# Stepwise changes to a nanobody against an ANTAR domain protein

The surface covered by this nanobody lies toward the C-terminal end of its target, an ANTAR domain-containing protein from Rhodococcus sp. NBC_00297, and comprises helices, a connecting loop and the chain's tail. Every structure and binding effect described here is computed, not measured.

Target sequence: MSQHQPADSPDDTKQAARLRSALDHRRIEAMAVGIVMVIDDVGILEATARIAADAQRQGMDIHALAATICHTRIYP

Starting nanobody: QVQLVESGGGLVQAGGSLRLSCAASGFTFSSYPMHWYRQAPGKEREWVAAIILDDDDTHYADSVKGRFTISRDNAKNTVYLQMNSLKPEDTAVYYCNVIVLERRGRGPNYWGQGTQVTVSS

Predicted complex (target, then binder):
């Protein structure tokens, strides 16, 4: 039998889902940075700048660019 | 060798619809994200939409959200752009695009020849 303040707390579940989605977006972007670091032989700051500049130049959502980088199988 | 061939462009009145196709060959189509770009006269080429490999993940430029839909048919090696509620501002040559690995490292961007879309008022 559940106590008061019911076990199904929709706000906690929604907050966890938002946090998980934000972490997934950051993970994909971090993976894209790592790939660019290896492929272009540059450090993290330059790789990050290159991705941002490419997204801006193309008018592309930066997450879409990062996902594209991760899924092209650019692998050292 | 990679080839991308766009078709389906034409002349249409504002408010109308067109469906563009891009037939792809020379690479493992199902393994790569596909993109649409467009270039209007006197303007830089601008990104329009992308479709990512898994779960039909799609992305759109703000100017086309709600009006354009990108899709793919991996059995036919074809990506589509359904364009609804067309506006004169959508007048452009439309290109499909893919990045394909040829060796270890970043592969080149491949572009089709483009298909003209003209939207009259």
């Amino acid at each position: 039998m559940s106590q008061h303040q019911p076990a199904d707390s929709p706000d906690d579940t929604k907050q966890a889902a938002r946090l998980r989605s934000a972490l997934d977006h950051r993970r994909i972007e971090a993976m894209a940075v790592g790939i660019v670091m290896v492929i272009d032989d540059v450090g993290i700051l330059e790789a990050t700048a290159r991705i941002a500049a490419d997204a801006q130049r193309q008018g592309m959502d930066i997450h879409a660019l990062a996902a594209t980088i991760c899924h092209t199988r650019i692998y050292p | 060798q990679v080839q991308l061939v766009e078709s389906g462009g034409g002349l249409v009145q504002a408010g109308g619809s067109l469906r563009l196709s891009c037939a792809a060959s020379g690479f493992t189509f199902s393994s790569y994200p596909m993109h649409w770009y467009r270039q209007a006269p006197g303007k830089e080429r601008e990104w329009v939409a992308a479709i990512i490999l898994d779960d039909d993940d799609t992305h759109y430029a703000d100017s086309v959200k709600g009006r354009f839909t990108i899709s793919r048919d991996n059995a036919k090696n074809t990506v589509y752009l359904q364009m609804n509620s067309l506006k004169p501002e959508d007048t452009a040559v439309y290109y499909c695009n893919v990045i394909v690995l040829e060796r270890r490292g970043r592969g080149p961007n491949y572009w089709g020849q483009g298909t003209q879309v003209t939207v009259s008022s």

Nanobody residues are numbered sequentially, without an antibody numbering scheme. Each step changes the parent sequence, the best design so far, and is compared with it. The starting design has no reliably modelled position on the target, so its contacts are unknown.

## L53Q

The first step changes Leu53 in CDR2 to glutamine. Predicted binding is essentially unchanged. Gln53 rests against target His71, but this brings no evident advantage, and the parent stays.

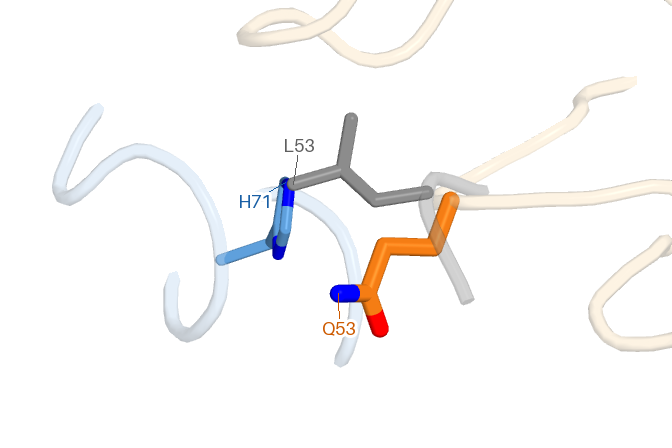
L53Q beside target His71, with the old side chain gray, the new one orange and target residues blue. The close-ups each come from a single predicted structure, whose polar contacts are dashed; only those that persist from model to model count as bonds in the text.

## D54N and G105L

Nanobody Asp54 in CDR2 loses its charge, while Gly105 in CDR3 gains a hydrophobic side chain. Predicted affinity stays about level. The binding mode remains uncertain, and neither change is kept.

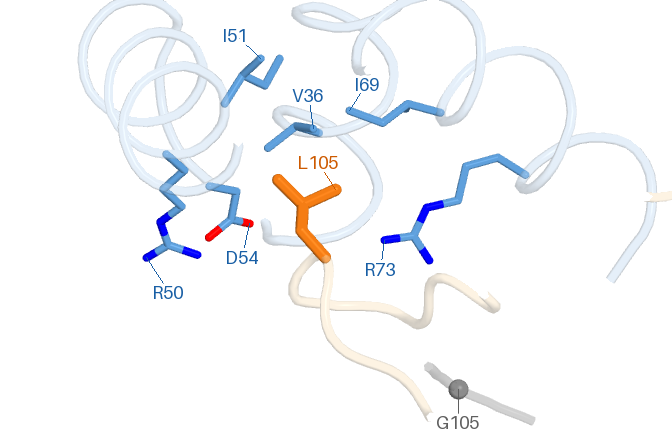
G105L near target Arg50, Asp54 and Arg73, with the parent overlaid on the new pose.

## S31K, I52E and L101M

This step alters all three CDRs, adding charges at Ser31 and Ile52 and a flexible methionine at Leu101. The predicted effect is negative. With no dependable model of the complex, the cause cannot be assigned.

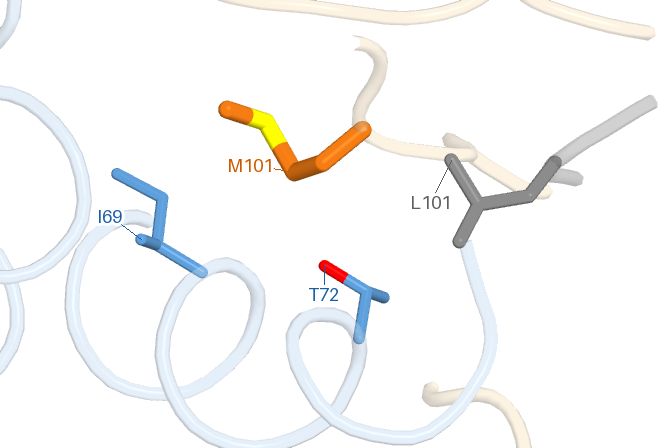
L101M near target Ile69 and Thr72, with the parent overlaid on the new pose.

## I52T and R104W

Ile52 becomes smaller and more polar, and Arg104 in CDR3 becomes aromatic. Predicted affinity is lower. Again no trustworthy contacts explain the result, and the parent is retained.

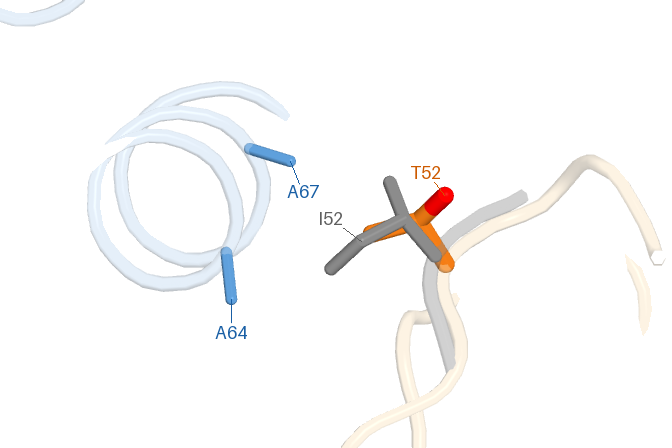
I52T near target Ala64 and Ala67, with the parent overlaid on the new pose.

## H35S and R106K

His35 in CDR1 shrinks to serine, and Arg106 in CDR3 becomes lysine, keeping its charge. Predicted binding is reduced. The variant's placement is too uncertain to implicate either change.

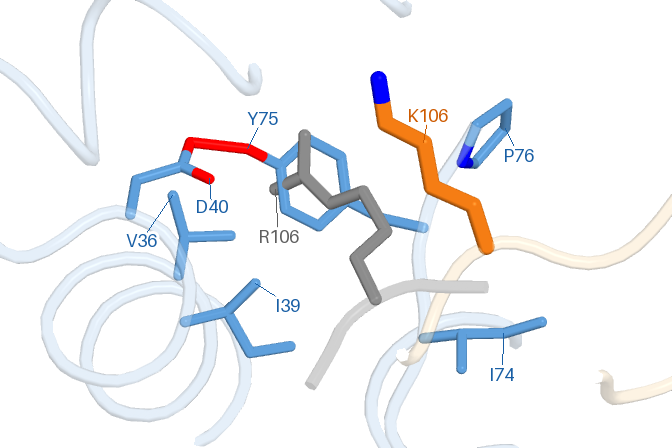
R106K near target Asp40, Tyr75 and Pro76.

## L101F

Leu101 alone is replaced by the larger phenylalanine. The predicted effect is roughly neutral. The ring does not settle the binding mode, so the starting design remains the parent.

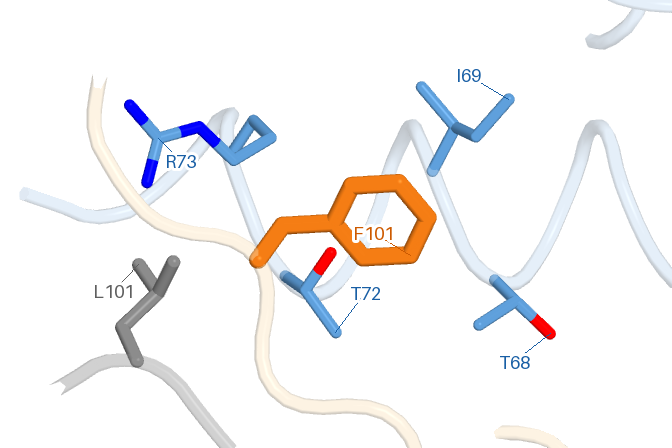
L101F near target Thr68, Thr72 and Arg73, with the parent overlaid on the new pose.

## R103G and P108E

In CDR3, Arg103 becomes glycine and Pro108 becomes glutamate. Predicted affinity increases, and both changes are carried forward. The nanobody now has a definable position, although neither new residue touches the target consistently. A more flexible, less positive loop may fit this arginine-bearing surface better.

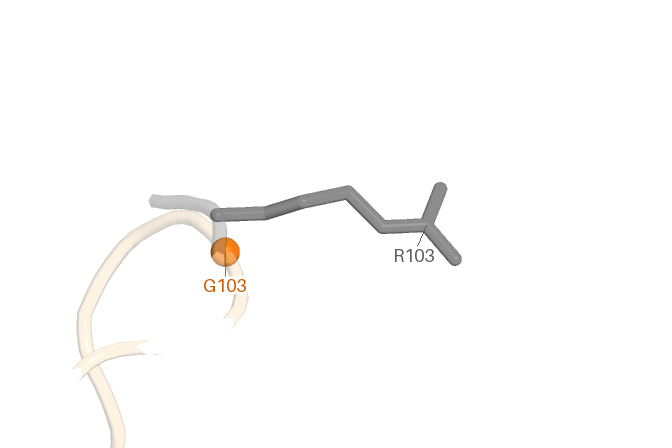
R103G, with the parent overlaid on the new pose and no target residue close enough to draw.

## L53F

Leu53, which lies against target His71 in the new parent, becomes phenylalanine. Predicted affinity decreases. The variant cannot be placed reliably, perhaps because a rigid ring is too bulky here.

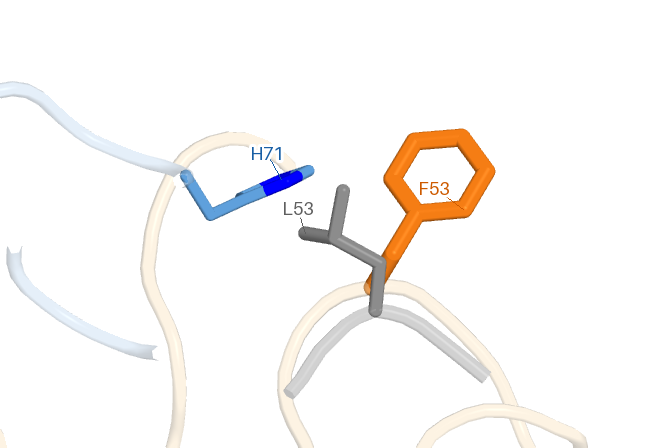
L53F beside target His71.

## Y32W

Tyr32 in CDR1 packs against target Ile74 and is enlarged to tryptophan. The predicted effect is negative, and the binding mode becomes uncertain. The space that holds tyrosine may not accommodate a double ring.

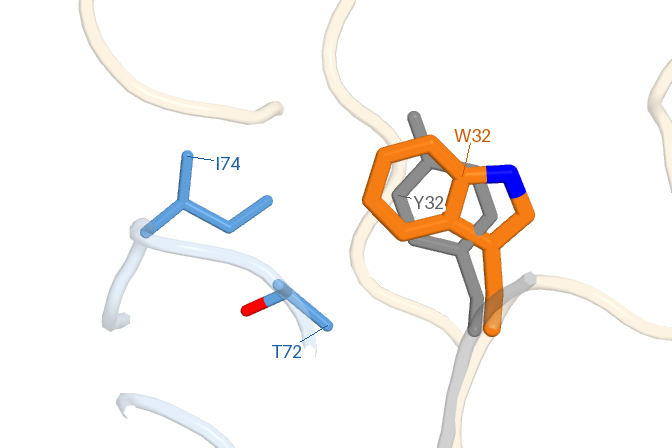
Y32W near target Thr72 and Ile74.

## P33A and R104D

Pro33 in CDR1, touching target Thr68 and Thr72, becomes alanine, while Arg104, which has no consistent partner, becomes aspartate. Predicted binding is reduced. No dependable interface remains to show why, and the pair is dropped.

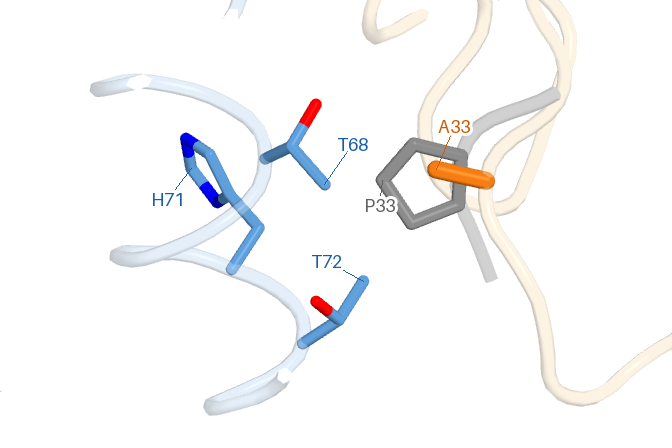
P33A near target Thr68, His71 and Thr72.

## S31K, D55I and D56G

Ser31, which grazes target Thr72, becomes lysine. CDR2 residues Asp55 and Asp56, neither in regular contact, become isoleucine and glycine. Predicted binding is improved, and all three changes enter the parent sequence. Lys31 still only brushes Thr72, and the other two find no stable partner. The contacts do not explain the gain, though removing neighboring negative charges might ease the loop's conformation.

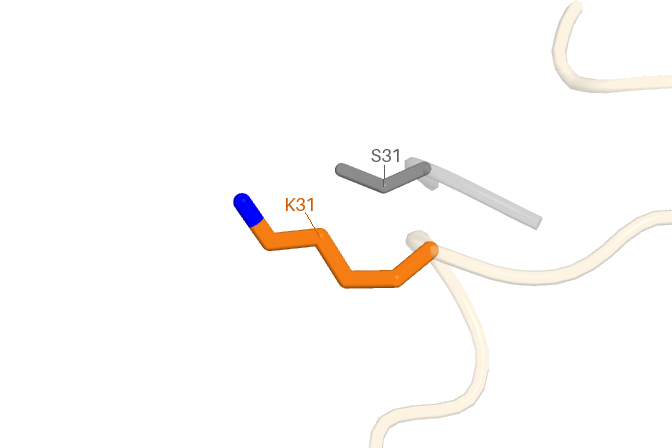
S31K, with no target residue close enough to draw.

## I99V and G105H

In CDR3, Ile99 packs against target Pro76, and Gly105 forms a backbone hydrogen bond with target Tyr75. They become valine and histidine. Predicted affinity is far lower, and the defined binding mode is lost. Valine may fall short of Pro76, or histidine may disturb the backbone pairing.

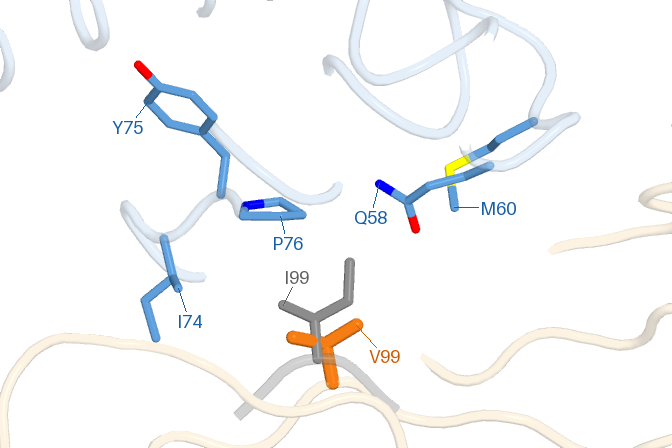
I99V near target Ile74, Tyr75 and Pro76.

## K31R, L53I and I99H

Lys31, Leu53 and Ile99 become arginine, isoleucine and histidine. In the parent, the first grazes target Thr72, and the others rest on target His71 and Pro76, respectively. Predicted affinity decreases. Arg31 brushes His71, Ile53 keeps its contact there, and nanobody Pro33 gains one. His99 meets Ile74 instead of Pro76. Losing that hydrophobic contact may be the cost, even though nanobody Arg106 no longer sits near the like-charged target Arg50.

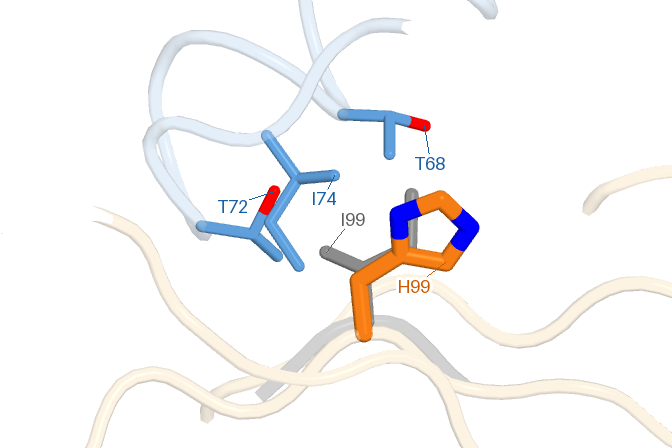
I99H near target Thr68, Thr72 and Ile74, with the parent overlaid on the new pose.

## P33A and R104D

This pair returns in a parent that now carries S31K, D55I and D56G. Pro33 touches target Thr68 and Thr72, while Arg104 grazes target Ile39. The predicted effect is strongly positive, and both changes are kept.

Ala33 retains only Thr68. Asp104 packs against target Ile39 and Arg73 and forms a salt bridge with the latter. Nanobody Ile55 replaces Leu53 against target His71, and nanobody Arg106 gains packing on target Pro76. The salt bridge is a plausible contributor, but neither change is tested alone. The pair's opposite result earlier shows that its value depends on the surrounding sequence.

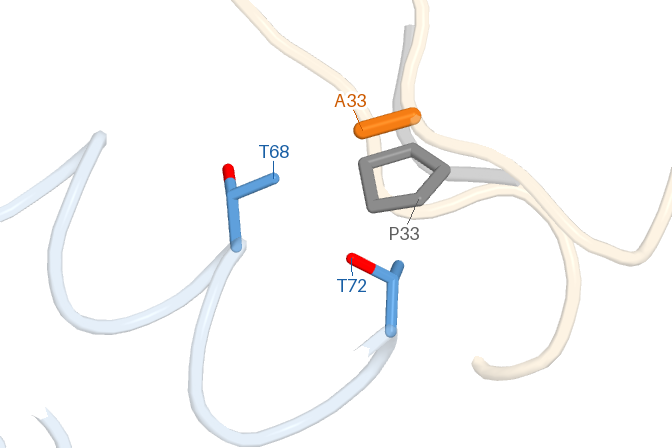
P33A near target Thr68 and Thr72.

## Y32A and I52V

Both changes shorten side chains: Tyr32 lies on target Ile74, and Ile52 spans target Ala67, Thr68 and His71. Predicted binding is greatly reduced, with no reliable placement left. Lost hydrophobic packing at either site, or both, is the likely reason.

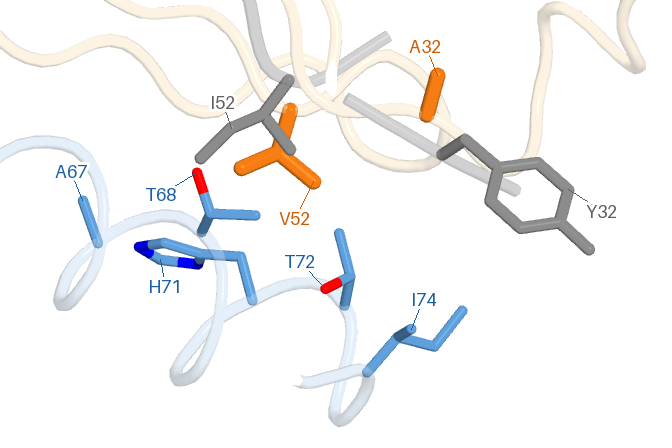
I52V and Y32A near target Ala67, Thr68, His71 and Ile74.

## I55W, G103N and R106E

Ile55, against target His71, becomes tryptophan, and Gly103, grazing target Ile74, becomes asparagine. Arg106 becomes glutamate. In the parent, this arginine forms salt bridges with target Asp40 and Asp54, packs on Tyr75 and Pro76, and hydrogen-bonds to the Pro76 backbone, despite nearby target Arg50 and Arg57.

Predicted affinity decreases sharply, and the interface becomes uncertain. Glutamate facing two aspartates is the most plausible cause, although the other changes add bulk and may contribute.

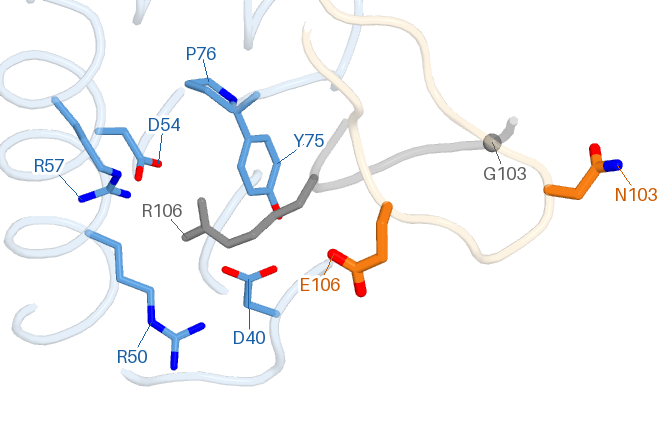
R106E and G103N near target Asp40, Arg50, Asp54 and Arg57, with the variant overlaid on the parent's pose.

## A33G

Ala33, which packs on target Thr68, loses its methyl group. The predicted effect is strongly negative, and the binding mode is no longer defined. Glycine probably removes useful packing and loosens CDR1, whereas alanine and proline both offer contact and backbone restraint.

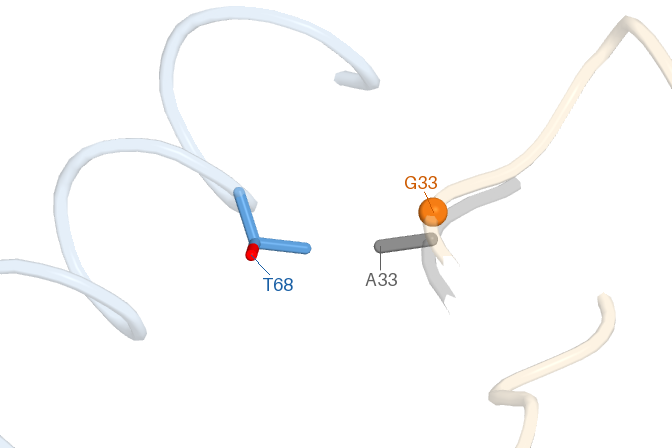
A33G beside target Thr68.

## L101A

Leu101, resting on target Ile74, is trimmed to alanine. Predicted affinity is higher, and the change is kept. Ala101 still touches Ile74, which suggests that a methyl group suffices and lets CDR3 sit with less crowding.

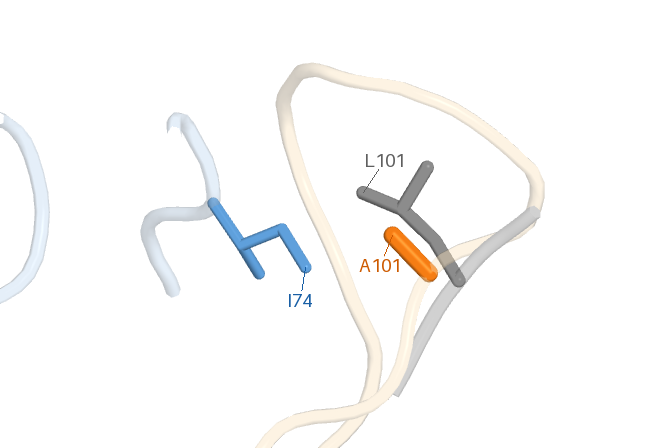
L101A beside target Ile74.

## The resulting design and what the predictions favor

The best design carries S31K, P33A, D55I, D56G, L101A, R103G, R104D and P108E. Its predicted affinity is far higher than that of the starting nanobody, and its interface is modelled with confidence.

Final nanobody: QVQLVESGGGLVQAGGSLRLSCAASGFTFSKYAMHWYRQAPGKEREWVAAIILDIGDTHYADSVKGRFTISRDNAKNTVYLQMNSLKPEDTAVYYCNVIVAEGDGRGENYWGQGTQVTVSS

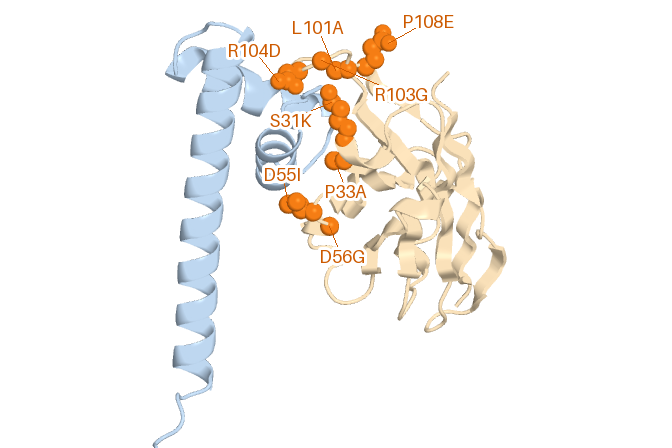
The final complex, with the target pale blue, the nanobody pale orange and side chains that differ from the start as orange spheres.

The predictions favor a CDR3 that pairs with the target's tail. Nanobody Gly105 makes backbone hydrogen bonds to target Arg73 and Tyr75, and Gly107 to Tyr75. Between the glycines, Arg106 supplies a positive charge for target Asp40 and Asp54, while an acidic residue at nanobody position 104 complements target Arg73.

Closely fitted packing surrounds these bonds. Target Ile74 suits nanobody Tyr32 and a small Ala101, Pro76 suits the aliphatic Ile99, and Thr68 suits Ala33. Nanobody Ile52, Ile55 and His59 cover the target helix from Ala64 to His71. Nanobody His35 and Trp47 pack around target Met60, and Tyr37 and Asn109 hydrogen-bond to target Gln58, although no step isolates these contacts.

The predictions argue against tryptophan at nanobody position 32, phenylalanine at 53 and glycine at 33. Less certainly, because the changes come in groups, they also discourage shortening Tyr32, Ile52 or Ile99, adding a side chain at Gly105, and reversing the charge of Arg106.